A tyrosine in an exposed strand, with lysine and arginine on one side and isoleucines and leucines on the other, marks this site on an ASCH domain-containing protein from the Microgenomates group.

Target sequence: MVWNGLKAENSPASYFNASRKRYIIKLLMAKHLLRIRAVDRKFFNAIRFDEKTIETRAATDKFRLIKPGDILKFICGKDVLEKKVLKAYHFKNIDGLIKSLEIKKIIPFASSLEEAKKIWFGFPDYKEKIKKYGLVAFELENK

Starting minibinder, 82 residues: EKKYVAYVEIEEELDENGKTYYDISVKLGDPKYKNLDDVKDYVAKFVFDPETKKLTIKGSNNPDIDELLKEIAKFALKLVLQ

Backbone model:
Amino acid sequence: MVWNGLKAENSPASYFNASRKRYIIKLLMAKHLLRIRAVDRKFFNAIRFDEKTIETRAATDKFRLIKPGDILKFICGKDVLEKKVLKAYHFKNIDGLIKSLEIKKIIPFASSLEEAKKIWFGFPDYKEKIKKYGLVAFELENK
Amino acid sequence: EKKYVAYVEIEEELDENGKTYYDISVKLGDPKYKNLDDVKDYVAKFVFDPETKKLTIKGSNNPDIDELLKEIAKFALKLVLQ
């Protein structure tokens, strides 16, 4: 018996440790389609060239389920681009997002925070949806 | 369309002072594998301290994706500890 090693078959300490909680989780990675309007093509291009490395959406049910390892499939007209989600953030409001993340990685062509907010709230219903649901942000693979 | 599966094993442990910590293994691979031991594509191991909420990497076989596997571990921890 190897009692001193806290192993060996059937030692009290070894047996006690074997009864601790153990979880085995299987996570299927999902693909999510995200449409970008033709008028917003510069956002699509910014993602394609790794200038925009953070995608943001109002945290509706569809977007709250997106997790690290999932793939975002961006569609702009006939063009398609896939990016893996590296990290997912949840914010109650835009102030929390601005304190945590670099705005240049979200809207690289905005010259100031004020311009970025103007661009964001120019999207239909975005301000109201953010107020109701909050925000999600996805850090995307880049290279 | 190739699908990927993350297999996350989380095991509760006690240190020498009786303090709880968690050993975590994240394996990312093809969903056709039935056992964790068969999954060999990407593996990282972590330790999680539930008091400090600190997740520390112990080792991996592909450093290029350590951050991704760490975020997958965080997601899995939320599922089972909250």

The binder's first strand pairs with the target's along Lys21 to Leu27, and its helix lies against target Pro68 and Lys87. Every complex described here is a model, and every binding outcome is a prediction drawn from it.

## Glu1Gln and Asp for Glu9

The first candidate combines Glu1Gln and Glu9Asp. Binder Glu1 forms a salt bridge with target Lys31 but lies near the like-charged Glu82, while binder Glu9 pairs with target Arg22. The candidate outperforms the start in silico and becomes the running best. Gln1 makes a backbone hydrogen bond to Lys31 and touches target Ile71, and Asp9 keeps the salt bridge. Relief of charge repulsion may help, though neither mutation is tested alone.

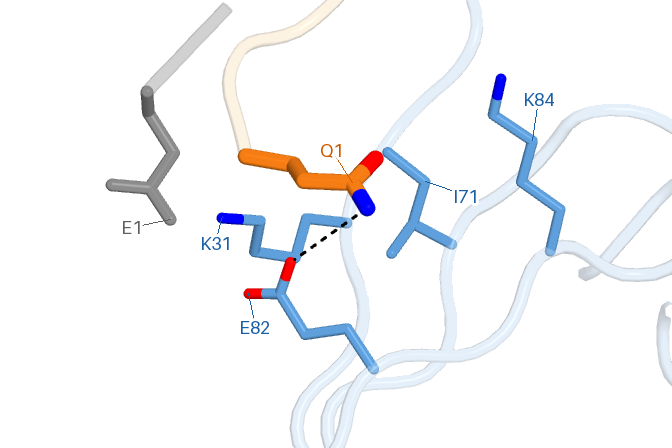
Glu1Gln near target Lys31, Ile71 and Glu82, with the old side chain gray, the new one orange and target residues blue. In every panel, a dashed line is a polar contact in that particular model; only those that persist from model to model count as bonds in the text.

## Tyr7Gly and Leu68Glu

Binder Tyr7 rests on target Lys26, and binder Leu68 on target Leu86. Replacing both is predicted to be severely damaging, and no reliable pose emerges. Glycine may loosen the pairing strand, while glutamate puts a charge at a hydrophobic contact.

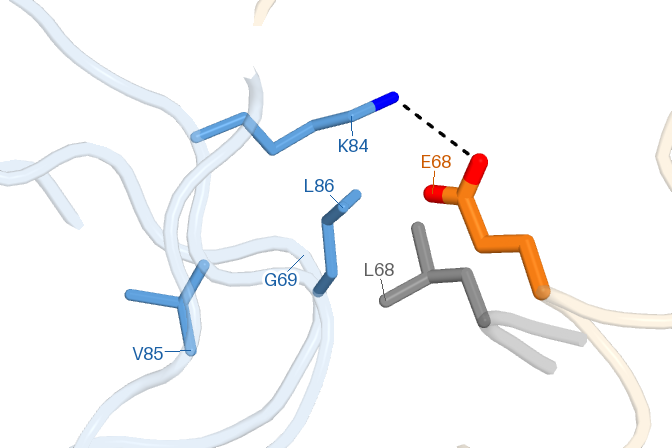
Leu68Glu beside target Val85 and Leu86.

## Val43Thr and Glu71Ser

Binder Val43 has no consistent target contact, whereas Glu71 lies against target Pro68 and Lys87. This candidate is far inferior by the score. The binder shifts, Ser71 hydrogen-bonds to target Glu141, and Thr43 stays off the interface. Serine is probably too short to replace the glutamate's packing, although Thr43 could also disturb the fold.

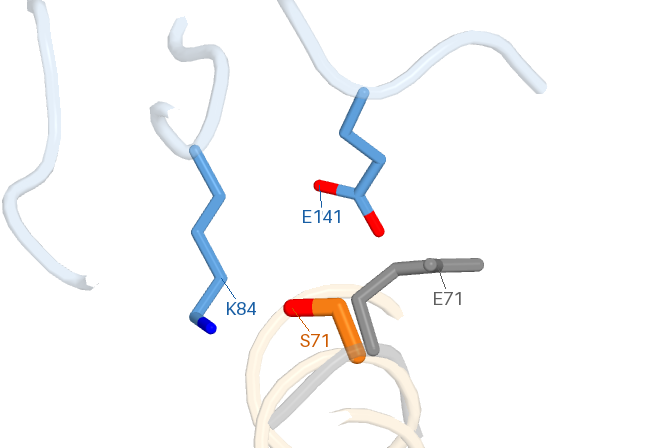
Glu71Ser with target Lys84 and Glu141, the old binder overlaid on the new pose.

## Phe75Leu and Leu79Tyr

In the binder's helix, Phe75 covers target Leu27, Lys67 and Pro68, and Leu79 grazes target Ile25 and Leu27. The pair of mutations is predicted to diminish binding. In a shifted pose, Leu75 misses Pro68 and Tyr79 only brushes Leu27. An aromatic ring at 75 may fill this patch better.

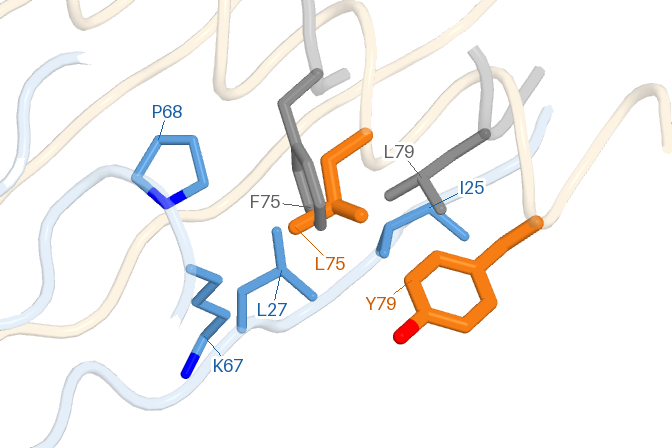
Phe75Leu and Leu79Tyr against target Ile25, Leu27, Lys67 and Pro68.

## Lys3Asp and Glu67Asp

Binder Lys3 leans on target Leu28, and binder Glu67 touches target Leu86 near the like-charged Glu139. The candidate underperforms badly in silico. Asp3 finds a salt bridge with target Lys84 and Asp67 meets target His90, but the binder moves and Tyr4 loses its backbone pairing with target Met29. The new bridge apparently cannot compensate.

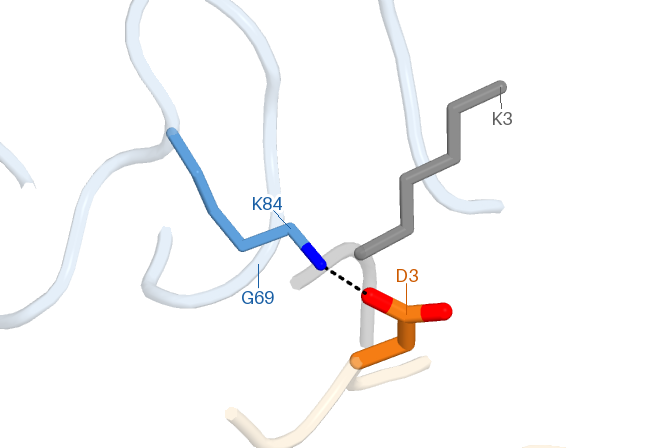
Lys3Asp with target Gly69 and Lys84, the old binder overlaid on the new pose.

## Lys3Asp and Glu13Asp

Lys3Asp again removes the lysine from target Leu28, now alongside shortening of binder Glu13, which bridges to target Arg20. Predicted binding falls steeply. The binder adopts a different pose in which neither aspartate holds a contact, suggesting that the strand has lost support at both ends.

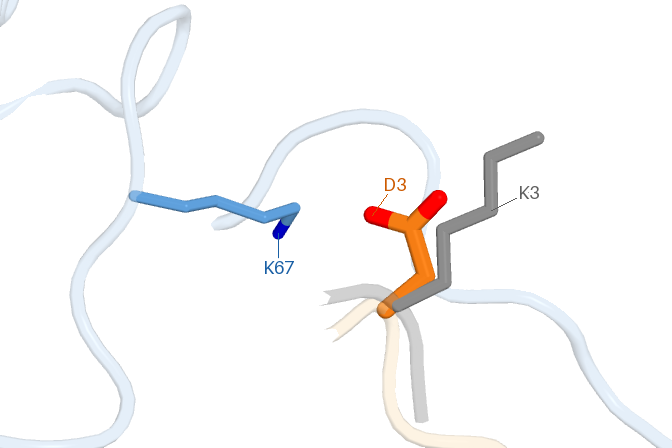
Lys3Asp near target Lys67, the old binder overlaid on the new pose.

## Gln1Glu and Gly59Ser

Binder Gln1 contacts target Lys31 and Ile71, while Gly59 has no steady partner on the target. By the score, this candidate is inferior to the running best. Glu1 hardly reaches Lys31, and Ser59 gains no contact. The result fits a preference for neutral glutamine, but Ser59 may contribute.

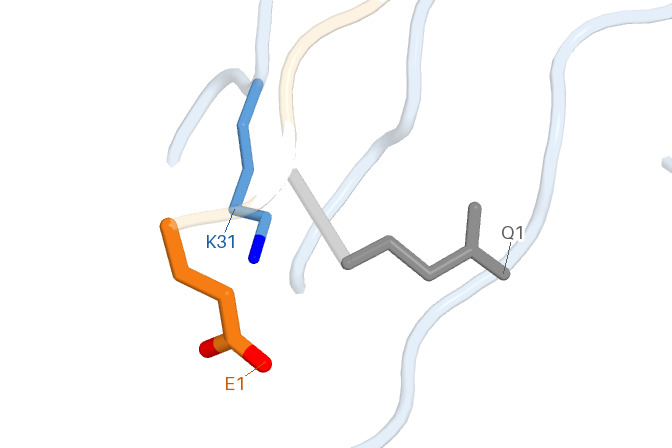
Gln1Glu near target Lys31, the old binder overlaid on the new pose.

## Asp9Glu and Ile10Ser

Binder Asp9 pairs with target Arg22, and Ile10 nestles against target Tyr23 and Ile25. The mutations are predicted to be highly damaging. Glu9 retains the salt bridge and adds contact with target Ile24. Ser10 keeps the backbone bond to Tyr23 but loses the hydrophobic packing, the likelier cause.

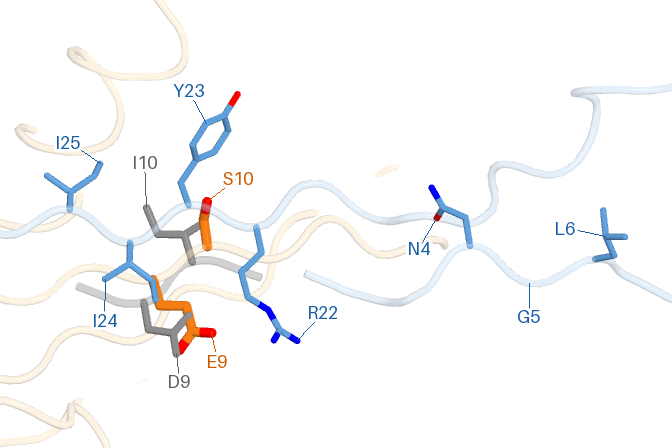
Ile10Ser and Asp9Glu along target Arg22, Tyr23, Ile24 and Ile25.

## Gln1Tyr and Ile72Met

Binder Gln1 hydrogen-bonds to target Lys31, and Ile72 sits against target Met29 and Pro68. In silico, the candidate underperforms. Tyr1 lies on target Lys31 and Ile71 without that bond, and Met72 keeps the isoleucine's partners. The pose shifts, pulling binder Tyr4 off target Gly69, so the bulkier terminus may fit poorly.

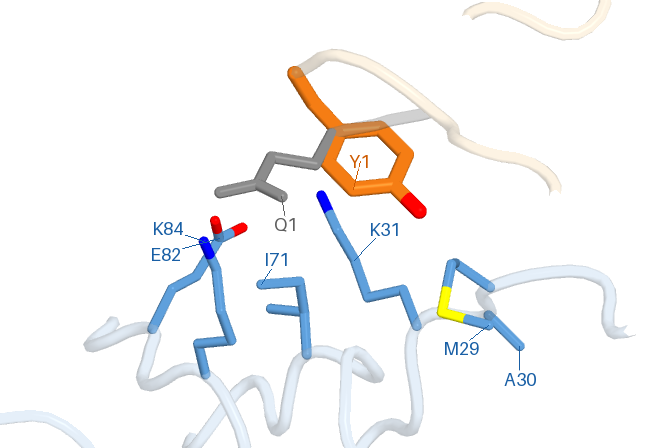
Gln1Tyr among target Lys31, Ile71 and Glu82.

## Ala6Leu and Lys74Asp

Binder Ala6 pairs through its backbone with target Leu27, and Lys74 sits near the like-charged target Lys87. This combination is predicted to diminish binding greatly. Leu6 keeps the pairing and reaches target Met29, while Asp74 contacts nothing consistently. Binder Ile72 loses Met29, so leucine may crowd it out; aspartate could also weaken the helix.

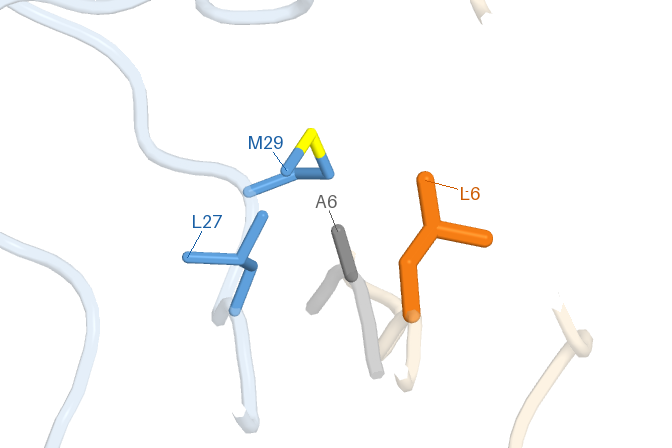
Ala6Leu beside target Leu27 and Met29.

## Ala6Val and Lys27Trp

Binder Ala6, backbone-bonded to target Leu27, changes together with binder Lys27, which has no lasting target contact. The mutations are predicted to be tolerated, with essentially no change, and are not kept. Val6 touches target Met29 without displacing binder Ile72, and Trp27 stays unengaged. Valine seems small enough to fit.

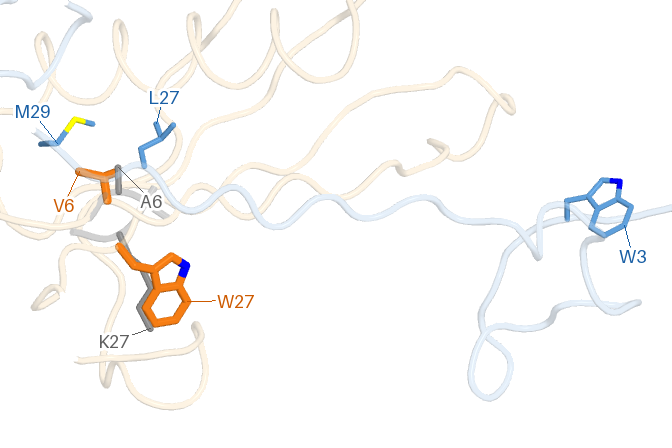
Ala6Val and Lys27Trp, with target Trp3, Leu27 and Met29.

## Lys3Ala and Glu12Arg

Binder Lys3 touches target Leu28, and Glu12 both packs against and hydrogen-bonds with target Lys21. The candidate scores far below the running best and yields no trustworthy pose. Arginine beside target Arg20 and Lys21 plausibly brings repulsion, though losing Lys3 may matter too.

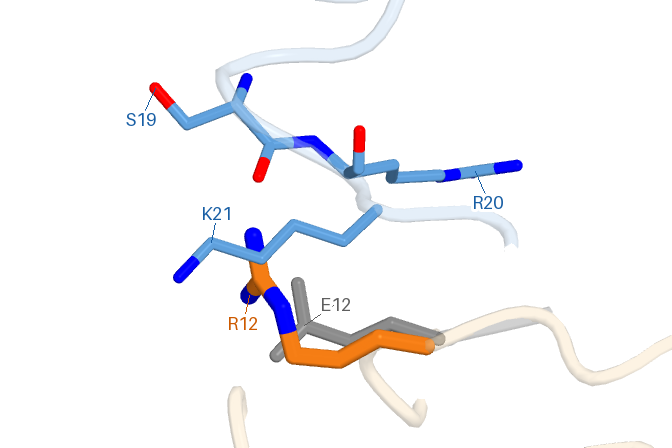
Glu12Arg near target Ser19, Arg20 and Lys21, the variant overlaid on the earlier pose.

## Ala6Ile and Asp9Ala

Binder Ala6 bonds to the backbone of target Leu27, and Asp9 bridges to target Arg22. The predicted effect of changing both is damaging. Ile6 adds contact with target Met29, but Ala9 merely skims target Tyr23 and Ile24. The lost salt bridge is a likely cost, with isoleucine's bulk another possibility.

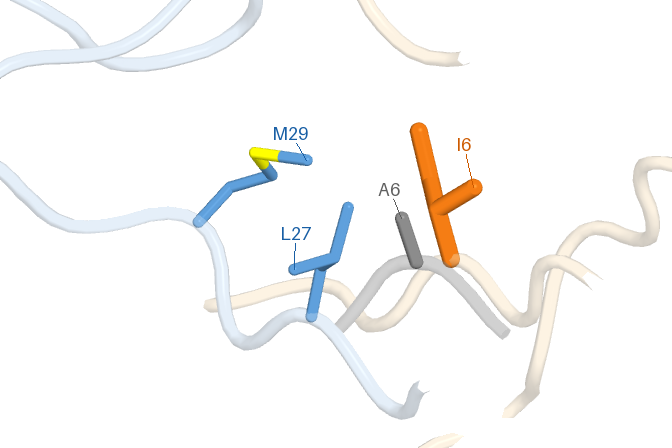
Ala6Ile beside target Leu27 and Met29.

## Tyr4Met and Phe75Tyr

Binder Tyr4 packs against and hydrogen-bonds to target Met29 and Gly69, while Phe75 covers target Leu27, Lys67 and Pro68. The pair is predicted to boost binding, and both mutations join the running best. Met4 retains only the backbone pairing with Met29, and Tyr75 keeps the ring's partners. Elsewhere, binder Gln1 bonds to target Glu141, Leu68 reaches target Pro68, and Glu71 bridges to target Lys87. Better overall seating may explain the gain, which cannot be assigned to either mutation.

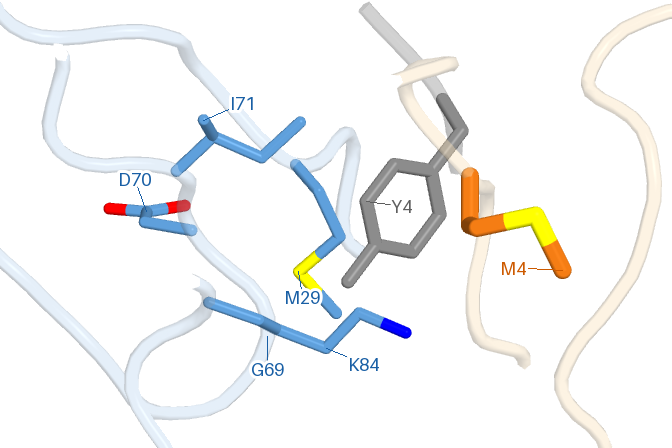
Tyr4Met near target Met29, Gly69 and Ile71.

## Gln1Trp and Asp9Asn

Binder Gln1 now touches target Ile71 and hydrogen-bonds to Glu82 and Glu141, while Asp9 still pairs with target Arg22. The candidate proves inferior by the score. Trp1 holds no contact, and Asn9 offers Arg22 a hydrogen bond in place of the salt bridge. Binder Glu11 picks up a bridge to Arg22, evidently without offsetting the losses.

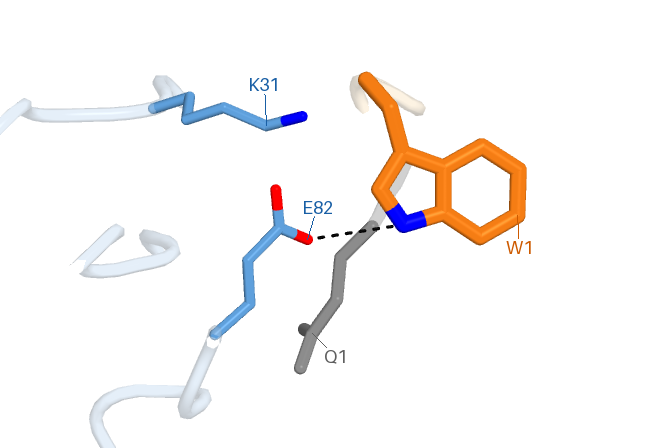
Gln1Trp with target Lys31 and Glu82, the old binder overlaid on the new pose.

## Asp23Ala and Ser25Thr

Binder Asp23 and Ser25 lie in the second strand, with no steady target contact. The candidate performs about level with the running best in silico and is not adopted. Neither new residue engages the target, which probably explains the indifference.

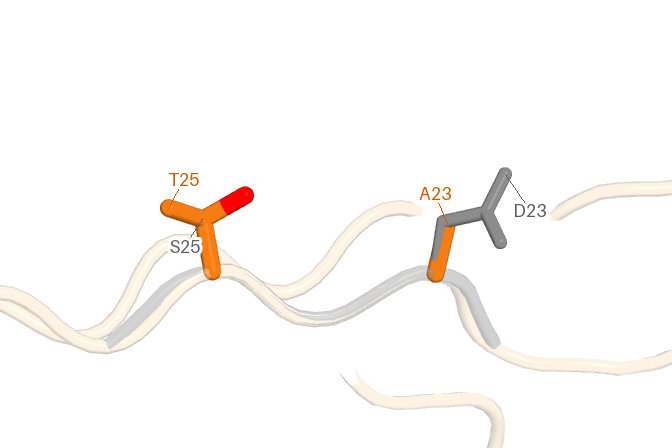
Asp23Ala and Ser25Thr, the old binder overlaid on the new pose, with no target residue near enough to draw.

## What the predictions favor

The best design carries Glu1Gln, Tyr4Met, Glu9Asp and Phe75Tyr. It far outperforms the start in silico and has a confidently modeled interface.

Final sequence: QKKMVAYVDIEEELDENGKTYYDISVKLGDPKYKNLDDVKDYVAKFVFDPETKKLTIKGSNNPDIDELLKEIAKYALKLVLQ

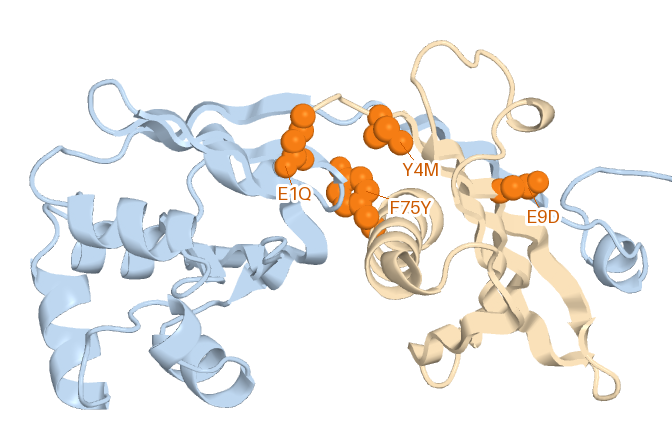
The final complex, target pale blue and binder pale orange, with side chains that differ from the start as orange spheres.

Because the mutations come in pairs, preferences at single positions remain inferences. The predictions favor continuous backbone pairing from binder positions 4, 6, 8, 10 and 12 to target Met29, Leu27, Ile25, Tyr23 and Lys21. That strand appears to need hydrophobic Ile10 against target Tyr23 and Ile25, Tyr7 over target Lys26, and a small residue at 6. Acidic side chains at 9, 12 and 13 suit the target's Arg20 to Arg22 stretch, and neutral glutamine suits position 1.

On the binder's helix, the models favor an aromatic ring at 75, hydrophobic residues at 68 and 72 around target Pro68, and Glu71 reaching toward target Lys87. They argue against glycine in the pairing strand, serine at 10 or 71, arginine at 12, acid at 3 or 68, and large rings at 1, and against trading backbone pairing for an isolated salt bridge.